# Reading a peroxiredoxin binder, one edit at a time

The target is a putative peroxiredoxin from unclassified Hydrogenobaculum, and the binder is a 93-residue miniprotein. Every structure and every binding effect described here was computed, not measured, so whether any of these designs really binds is unknown.

Target sequence: MNILIVVTSNPFSKDFDSVYKLSKALVGKADVTIFLSGNGTYWLSYDMTKQFLDIGVKIIYCAHSARQRGIEESIKSQNFISSSSYDMFRKISEFDKVINFN

Starting binder sequence: GTIITITFRSKKMPGKEIENIIPLGDNFDLEELDIRLNDFVDIMPEQLKVFKDVKDIEYKVKVKTDNGDKEEIKRKVEKAMKKIKKKIKKLLN

In the starting model, two parts of the binder did most of the work. A strand, residues 17 to 23, paired backbone to backbone with the target's strand around Lys97 to Asn100. A helix, roughly residues 36 to 50, lay across the target's Phe89, Ile92, Ser93, Asn100 and Asn102. Charges helped at the edges: the binder's Glu17 faced the target's Lys97, and its Arg36 faced the target's Asp15. Each design below was compared with the parent sequence, meaning the best one so far.

## The helix face: positions 36 and 47

Consider Arg36Trp, at the start of the binder's helix. Arg36 formed a salt bridge with the target's Asp15 and rested against Asn102. Relative to the parent sequence, predicted affinity was lowered by a large margin, so Arg36 stayed. The model found no dependable placement for this design, so there are no new contacts to read. A likely factor is that Trp carries no positive charge to answer Asp15.

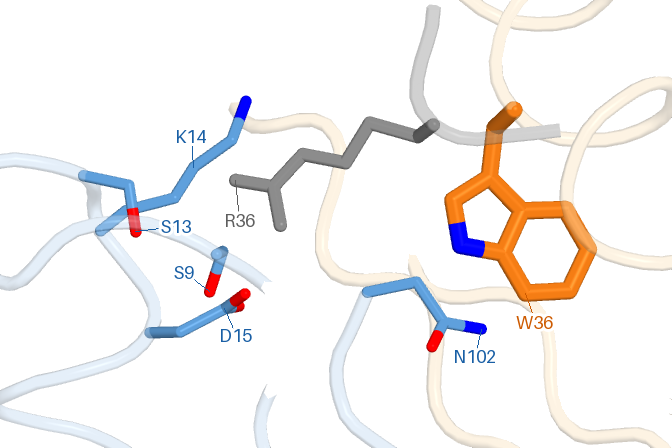
Arg36Trp in close-up, with the old side chain gray, the new one orange, and the target's Ser9, Ser13, Lys14, Asp15 and Asn102 blue. Each close-up shows one of several predicted models, with close polar atoms joined by dashes; the description keeps to bonds found in a majority of the models.

Binding was then evaluated for Gln47Met, further along the helix. Gln47 lay against the target's Phe89 and Ile92 and hydrogen-bonded to Asn100. The edit was predicted to hurt binding badly, and the parent sequence was kept. Again no reliable pose emerged. Met is greasy enough for Phe89 and Ile92 but cannot replace the side-chain hydrogen bond, which may be part of the problem.

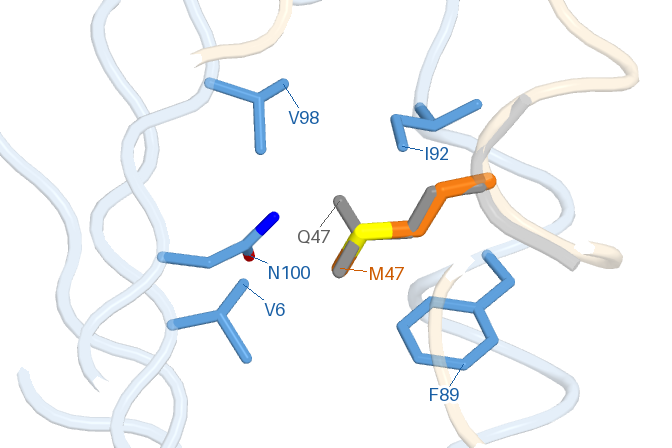
Gln47Met in close-up, with the target's Val6, Phe89, Ile92, Val98 and Asn100.

The same residue, with the same contacts, was next changed by Gln47His. With the parent sequence as the point of comparison, the predicted outcome was a large loss, and Gln47 remained. His can hydrogen-bond, so polarity alone was evidently not enough. With no trustworthy pose, the contacts don't explain more; perhaps the ring is simply a poor substitute for Gln's slim, flexible chain.

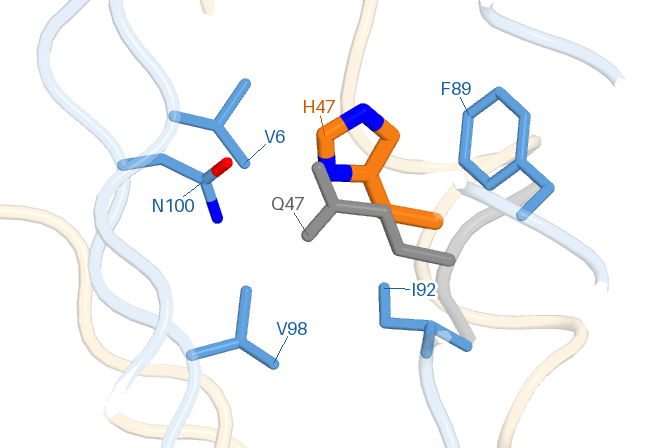
Gln47His in close-up, with the target's Val6, Phe89, Ile92, Val98 and Asn100.

## Strand and helix: positions 19, 21, 44 and 46

Ile21Val + Met44Gln + Glu46Ile came as a set. Ile21, on the strand, covered the target's Ile99 and Phe101 while its backbone paired with Asn100. On the helix, Met44 sat against Asn100 and Glu46 against Phe89. This was predicted to be a poorer binder than the parent sequence, and none of the three was kept. Val21 held the backbone pairing and Phe101 but lost Ile99, Gln44 only grazed Asn100, and Ile46 still met Phe89. Elsewhere, Pro23 lost Phe101 and Ile43 lost Phe89, though Glu19 gained Ile99. Val's smaller side chain may have cost some cover, but the set can't be untangled.

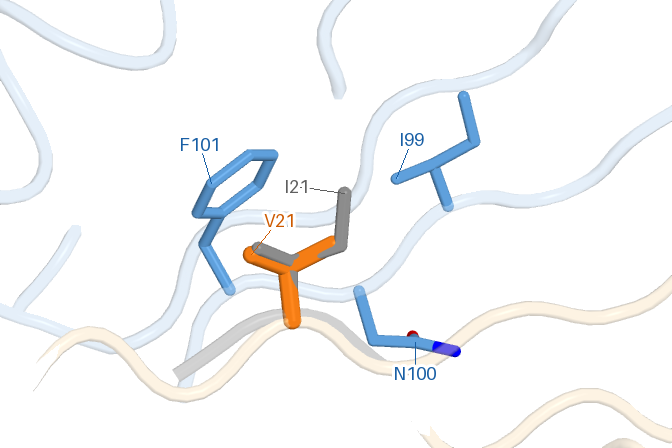
Ile21Val in close-up, with the target's Ile99, Asn100 and Phe101.

Next up was Glu19Ile, mid-strand. Glu19's backbone was hydrogen-bonded to the target's Val98 and Asn100, but its side chain had no listed partner. Against the target, the Ile19 form was predicted to perform better than the parent sequence, and it became the new parent. The backbone bonds survived, and the new side chain settled on Ile99. The likely reason is that an uncharged, greasy side chain suits this hydrophobic stretch better than a carboxylate. Two contacts to the target's Lys14 also appeared, from Leu24's backbone and from Glu32 as a salt bridge.

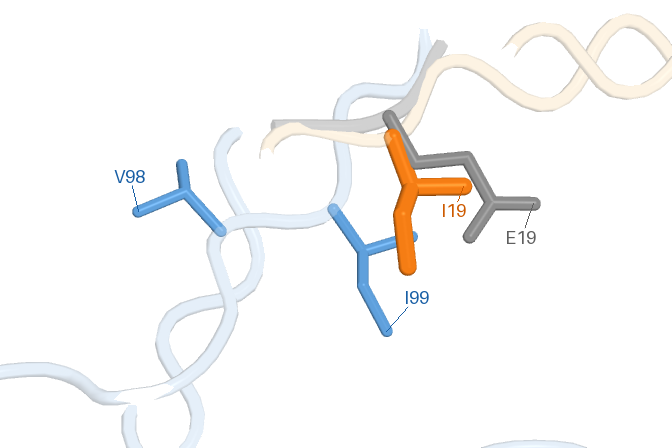
Glu19Ile in close-up, with the target's Val98 and Ile99.

Consider Glu46Gln on its own, back on the helix. In this parent, Glu46 made only light contact with the target's Phe89. Predicted affinity was neither raised nor lowered to any real degree, so the edit was not carried forward. Gln46 made the same light contact. The two side chains are nearly the same size, and Phe89 offers no charge for Glu to pair with, so a draw is unsurprising.

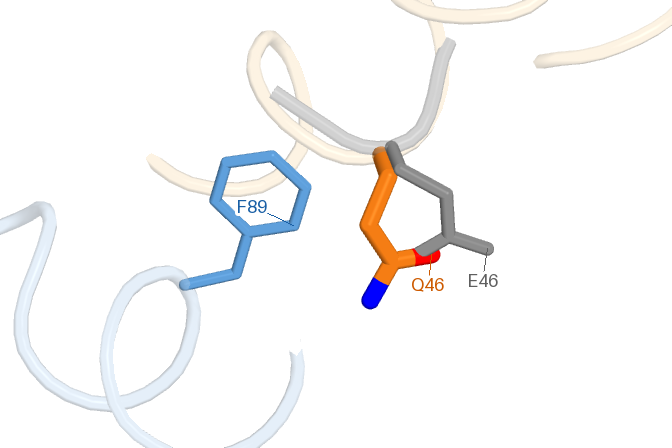
Glu46Gln in close-up, with the target's Phe89.

## The end of the strand, and a site away from the target: positions 23 and 60

Binding was evaluated for Pro23Gln, where the strand finishes. Pro23 had rested against the target's Asp15 and Phe101. The edit was predicted to help binding, and Gln23 joined the parent sequence. Gln23 hydrogen-bonded to Asp15 and Ser18 and lay along Lys14. Nearby, Ile21's backbone picked up Asn102, although Glu17 lost its pairing with Asp96 and Ile21 lost Ile99. The probable gain is a polar side chain in a polar corner, where Pro had nothing to offer Asp15 or Ser18.

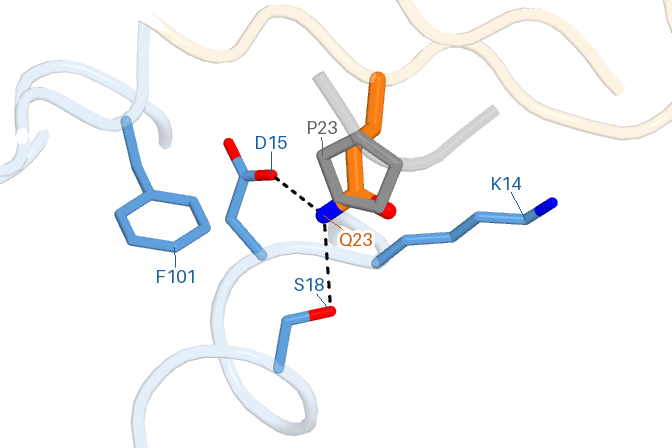
Pro23Gln in close-up, with the target's Lys14, Asp15, Ser18 and Phe101.

Lys60Glu reversed a charge on another of the binder's strands, at a residue with no lasting contact to the target. Compared with the parent sequence, the predicted outcome was a wash, and Lys60 stayed. Glu60 found no lasting contact either. Distance from the interface is the simplest explanation.

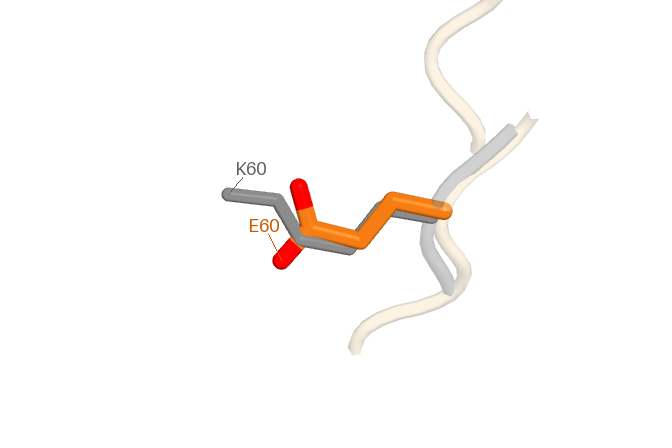
Lys60Glu in close-up, with no target residue close enough to be drawn.

## Helix and strand revisited: positions 46, 36 and 19

Glu46Gln came round again, now alongside Ile19 and Gln23. This time Glu46 sat more firmly against the target's Phe89. The edited binder was predicted to be on par with the parent sequence, which was left unchanged. Gln46 kept the Phe89 contact, which fits the idea that the negative charge does little here.

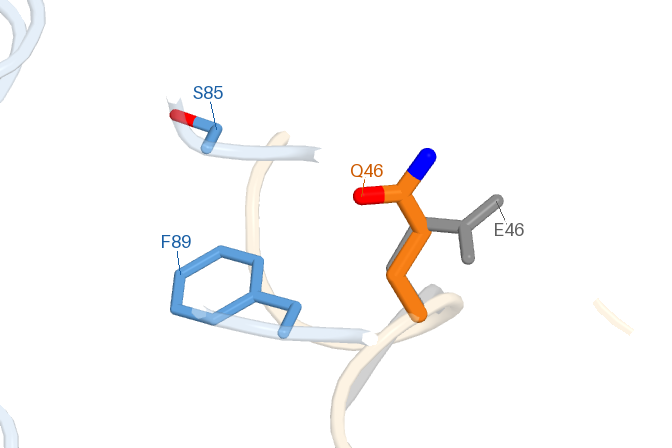
Glu46Gln in the newer parent, with the target's Ser85 and Phe89.

Then came Arg36Thr. Arg36 now had three ties to the target: the salt bridge with Asp15, a side-chain hydrogen bond to the backbone of Asn102, and packing against Asn102. The Thr36 form was predicted to perform worse than the parent sequence, and Arg36 was retained. Thr36 kept only the Asn102 packing. Some strand contacts returned, including Glu17 with Asp96 and Ile21 with Ile99, but they evidently didn't compensate. Thr is too short and has no charge for Asp15, the plainest reading of the loss.

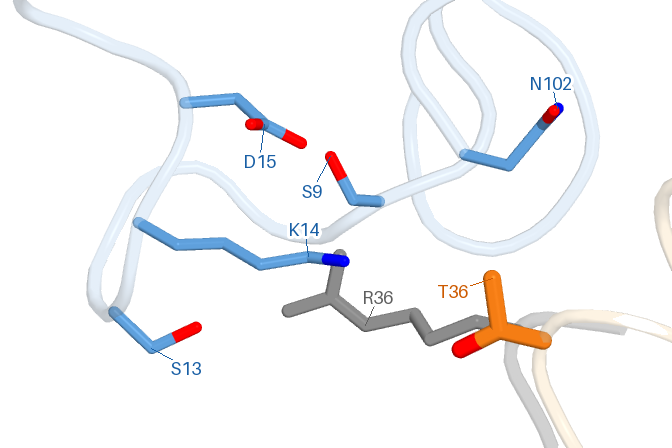
Arg36Thr in close-up, with the target's Ser9, Ser13, Lys14, Asp15 and Asn102.

Consider Ile19Met, which swapped one greasy side chain for another. Ile19 covered the target's Ile99 while its backbone bonded to Val98 and Asn100. Predicted affinity came out about level with the parent sequence, and Ile19 stayed. Met19 kept the backbone bonds but lost the Ile99 packing, and Glu17's salt bridge with Lys97 went too. Since both residues are hydrophobic, that shared character may matter more here than the exact shape.

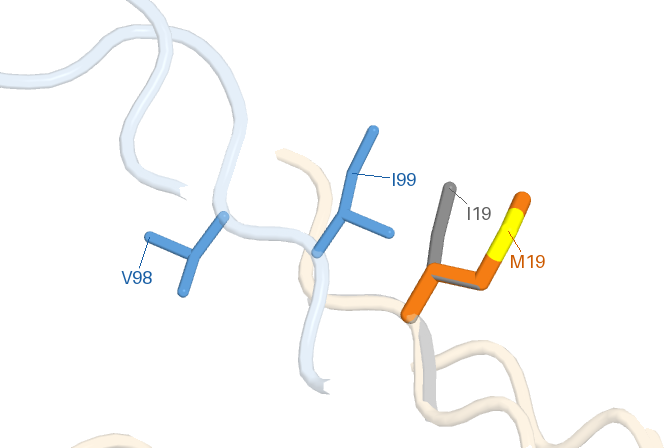
Ile19Met in close-up, with the target's Val98 and Ile99.

## The loop before the strand: position 16 and its companions

Binding was evaluated for Lys16Phe + Asp39Ser + Glu46Gln. Lys16, in the loop, hydrogen-bonded through its side chain to the backbone of the target's Ser93 and Phe95. Asp39 leaned on Thr8, and Glu46 on Phe89. Together the edits were predicted to help binding, and all three entered the parent sequence. Phe16 settled on Val98, Ser39 only brushed Thr8 and Asn102, and Gln46 kept Phe89. Phe40 gained Asn102, while Glu17 lost its contacts with Lys97 and its pairing with Val98. An aromatic ring against Val98 is a plausible contributor. Glu46Gln had been neutral alone, but nothing separates Lys16Phe from Asp39Ser.

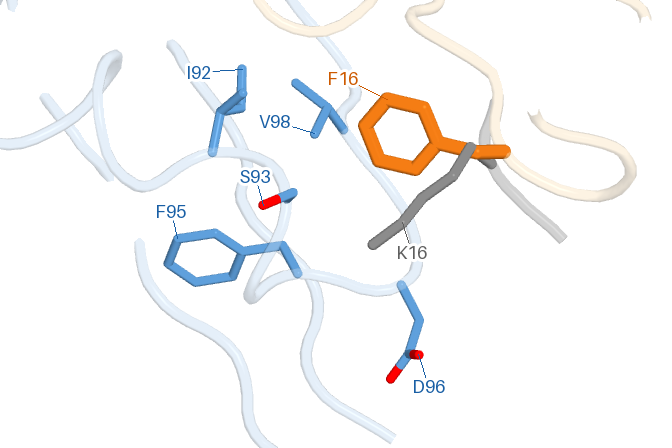
Lys16Phe in close-up, with the target's Ile92, Ser93, Phe95, Asp96 and Val98.

The next set was Phe16Asn + Ile21Arg + Gly25Pro. Phe16 packed against the target's Val98, Ile21 covered Phe101 with its backbone paired to Asn100 and Asn102, and Gly25 just touched Lys14. The predicted outcome against the parent sequence was a loss, and all three were dropped. Asn16 and Pro25 had no lasting contact, while Arg21 kept everything Ile21 had. Ile19 lost Ile99 and a backbone bond to Asn100, and Gln23 lost Lys14. Losing Phe16's hydrophobic contact may have hurt, but the edits can't be judged separately.

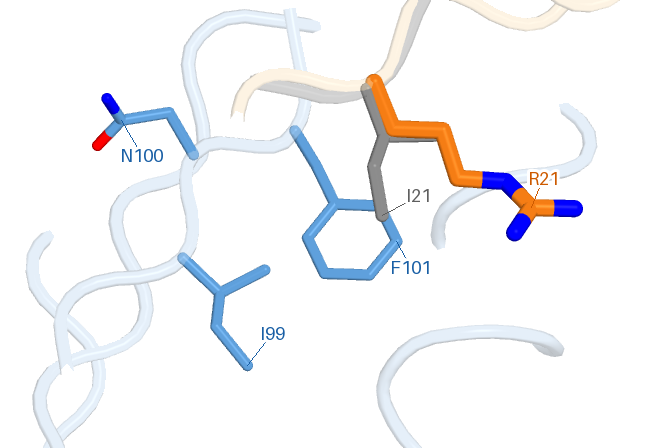
Ile21Arg in close-up, with the target's Ile99, Asn100 and Phe101.

Phe16Gln + Gly25Ala + Arg36Thr began from the same Phe16 and Gly25 contacts, plus Arg36's salt bridge with Asp15 and its hold on Asn102. This was predicted to be a far poorer binder than the parent sequence, which stood. Gln16 and Ala25 had no steady partner, and Thr36 merely skimmed Phe12 and Tyr46, residues Arg36 had not touched. Ile19, Phe40 and Gln47 each lost packing as well. Losing Arg36's charge probably contributed, since Arg36Thr alone had already looked worse, but the shares of the other two are unknown.

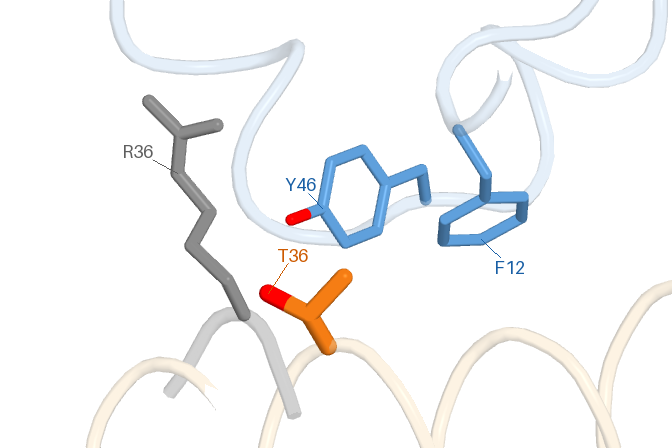
Arg36Thr, with the old binder laid onto the new pose, beside the target's Phe12 and Tyr46.

## The middle of the strand: positions 20 and 22

Asn20Leu replaced a polar strand residue that packed on the target's Asn100 and hydrogen-bonded to Asn102. Against the target, the Leu20 form was predicted to perform worse than the parent sequence, so Asn20 stayed. Leu20 kept Asn100 but not the hydrogen bond, which a hydrocarbon side chain cannot make. Phe16 gained Phe95 and Asp96, yet Ile22 and Arg36 both lost their packing on Asn102.

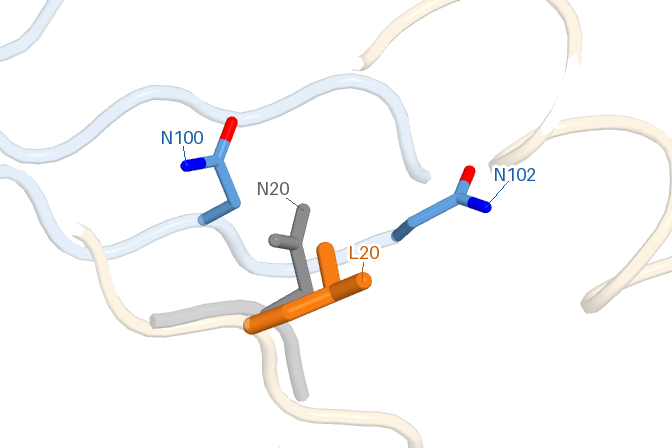
Asn20Leu in close-up, with the target's Asn100 and Asn102.

Consider Ile22Arg, whose original side chain rested on the target's Asn102. Predicted affinity was lowered relative to the parent sequence, and Ile22 was kept. Arg22 held on to Asn102 and even added a hydrogen bond. However, Asp26 lost its salt bridge with Lys14, and Arg36 lost both its salt bridge with Asp15 and its packing on Asn102. Those losses probably outweighed the local gain.

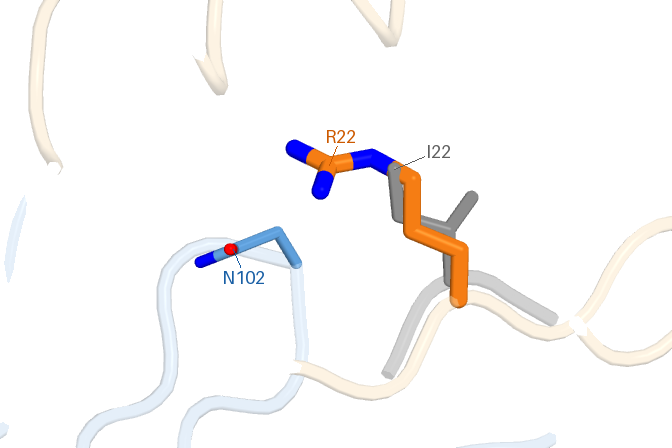
Ile22Arg in close-up, with the target's Asn102.

The best design overall was therefore the parent carrying Lys16Phe, Glu19Ile, Pro23Gln, Asp39Ser and Glu46Gln, predicted to bind far better than the starting sequence.

Final binder sequence: GTIITITFRSKKMPGFEIINIIQLGDNFDLEELDIRLNSFVDIMPQQLKVFKDVKDIEYKVKVKTDNGDKEEIKRKVEKAMKKIKKKIKKLLN

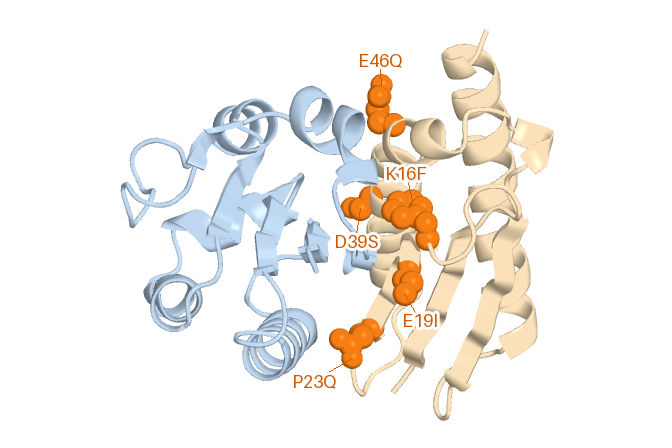
The whole final complex, with the target pale blue, the binder pale orange, and the side chains that differ from the start shown as orange spheres.

## What this target wants from a binder

The predictions favor a strand that pairs with the target's Val98 to Asn102 and a helix that covers Phe89, Ile92 and Asn102. On the strand, position 19 favors a hydrophobic side chain, with Ile and Met about equal and Glu weaker. Position 20 favors Asn over Leu, position 22 favors Ile over Arg, and position 23 favors Gln, which can reach Asp15 and Ser18, over Pro.

On the helix, keep Arg36 opposite Asp15: Trp and Thr both looked worse. Keep Gln47 too, since neither a greasy Met nor a polar His could stand in for it. Position 46 is relaxed, with Glu and Gln equivalent beside Phe89.

Some lessons stay tentative. Phe16 looks useful against Val98, but it arrived with other edits, and its replacements by Asn and Gln were also tested in company. The same caution covers positions 21, 25, 39 and 44. Lys60, away from the interface, offered no leverage.

Above all, avoid giving up the charge facing Asp15 or the polar contacts to Asn100 and Asn102, and don't judge an edit by its own contacts alone: Arg22 gained a hydrogen bond and was still predicted to bind less well.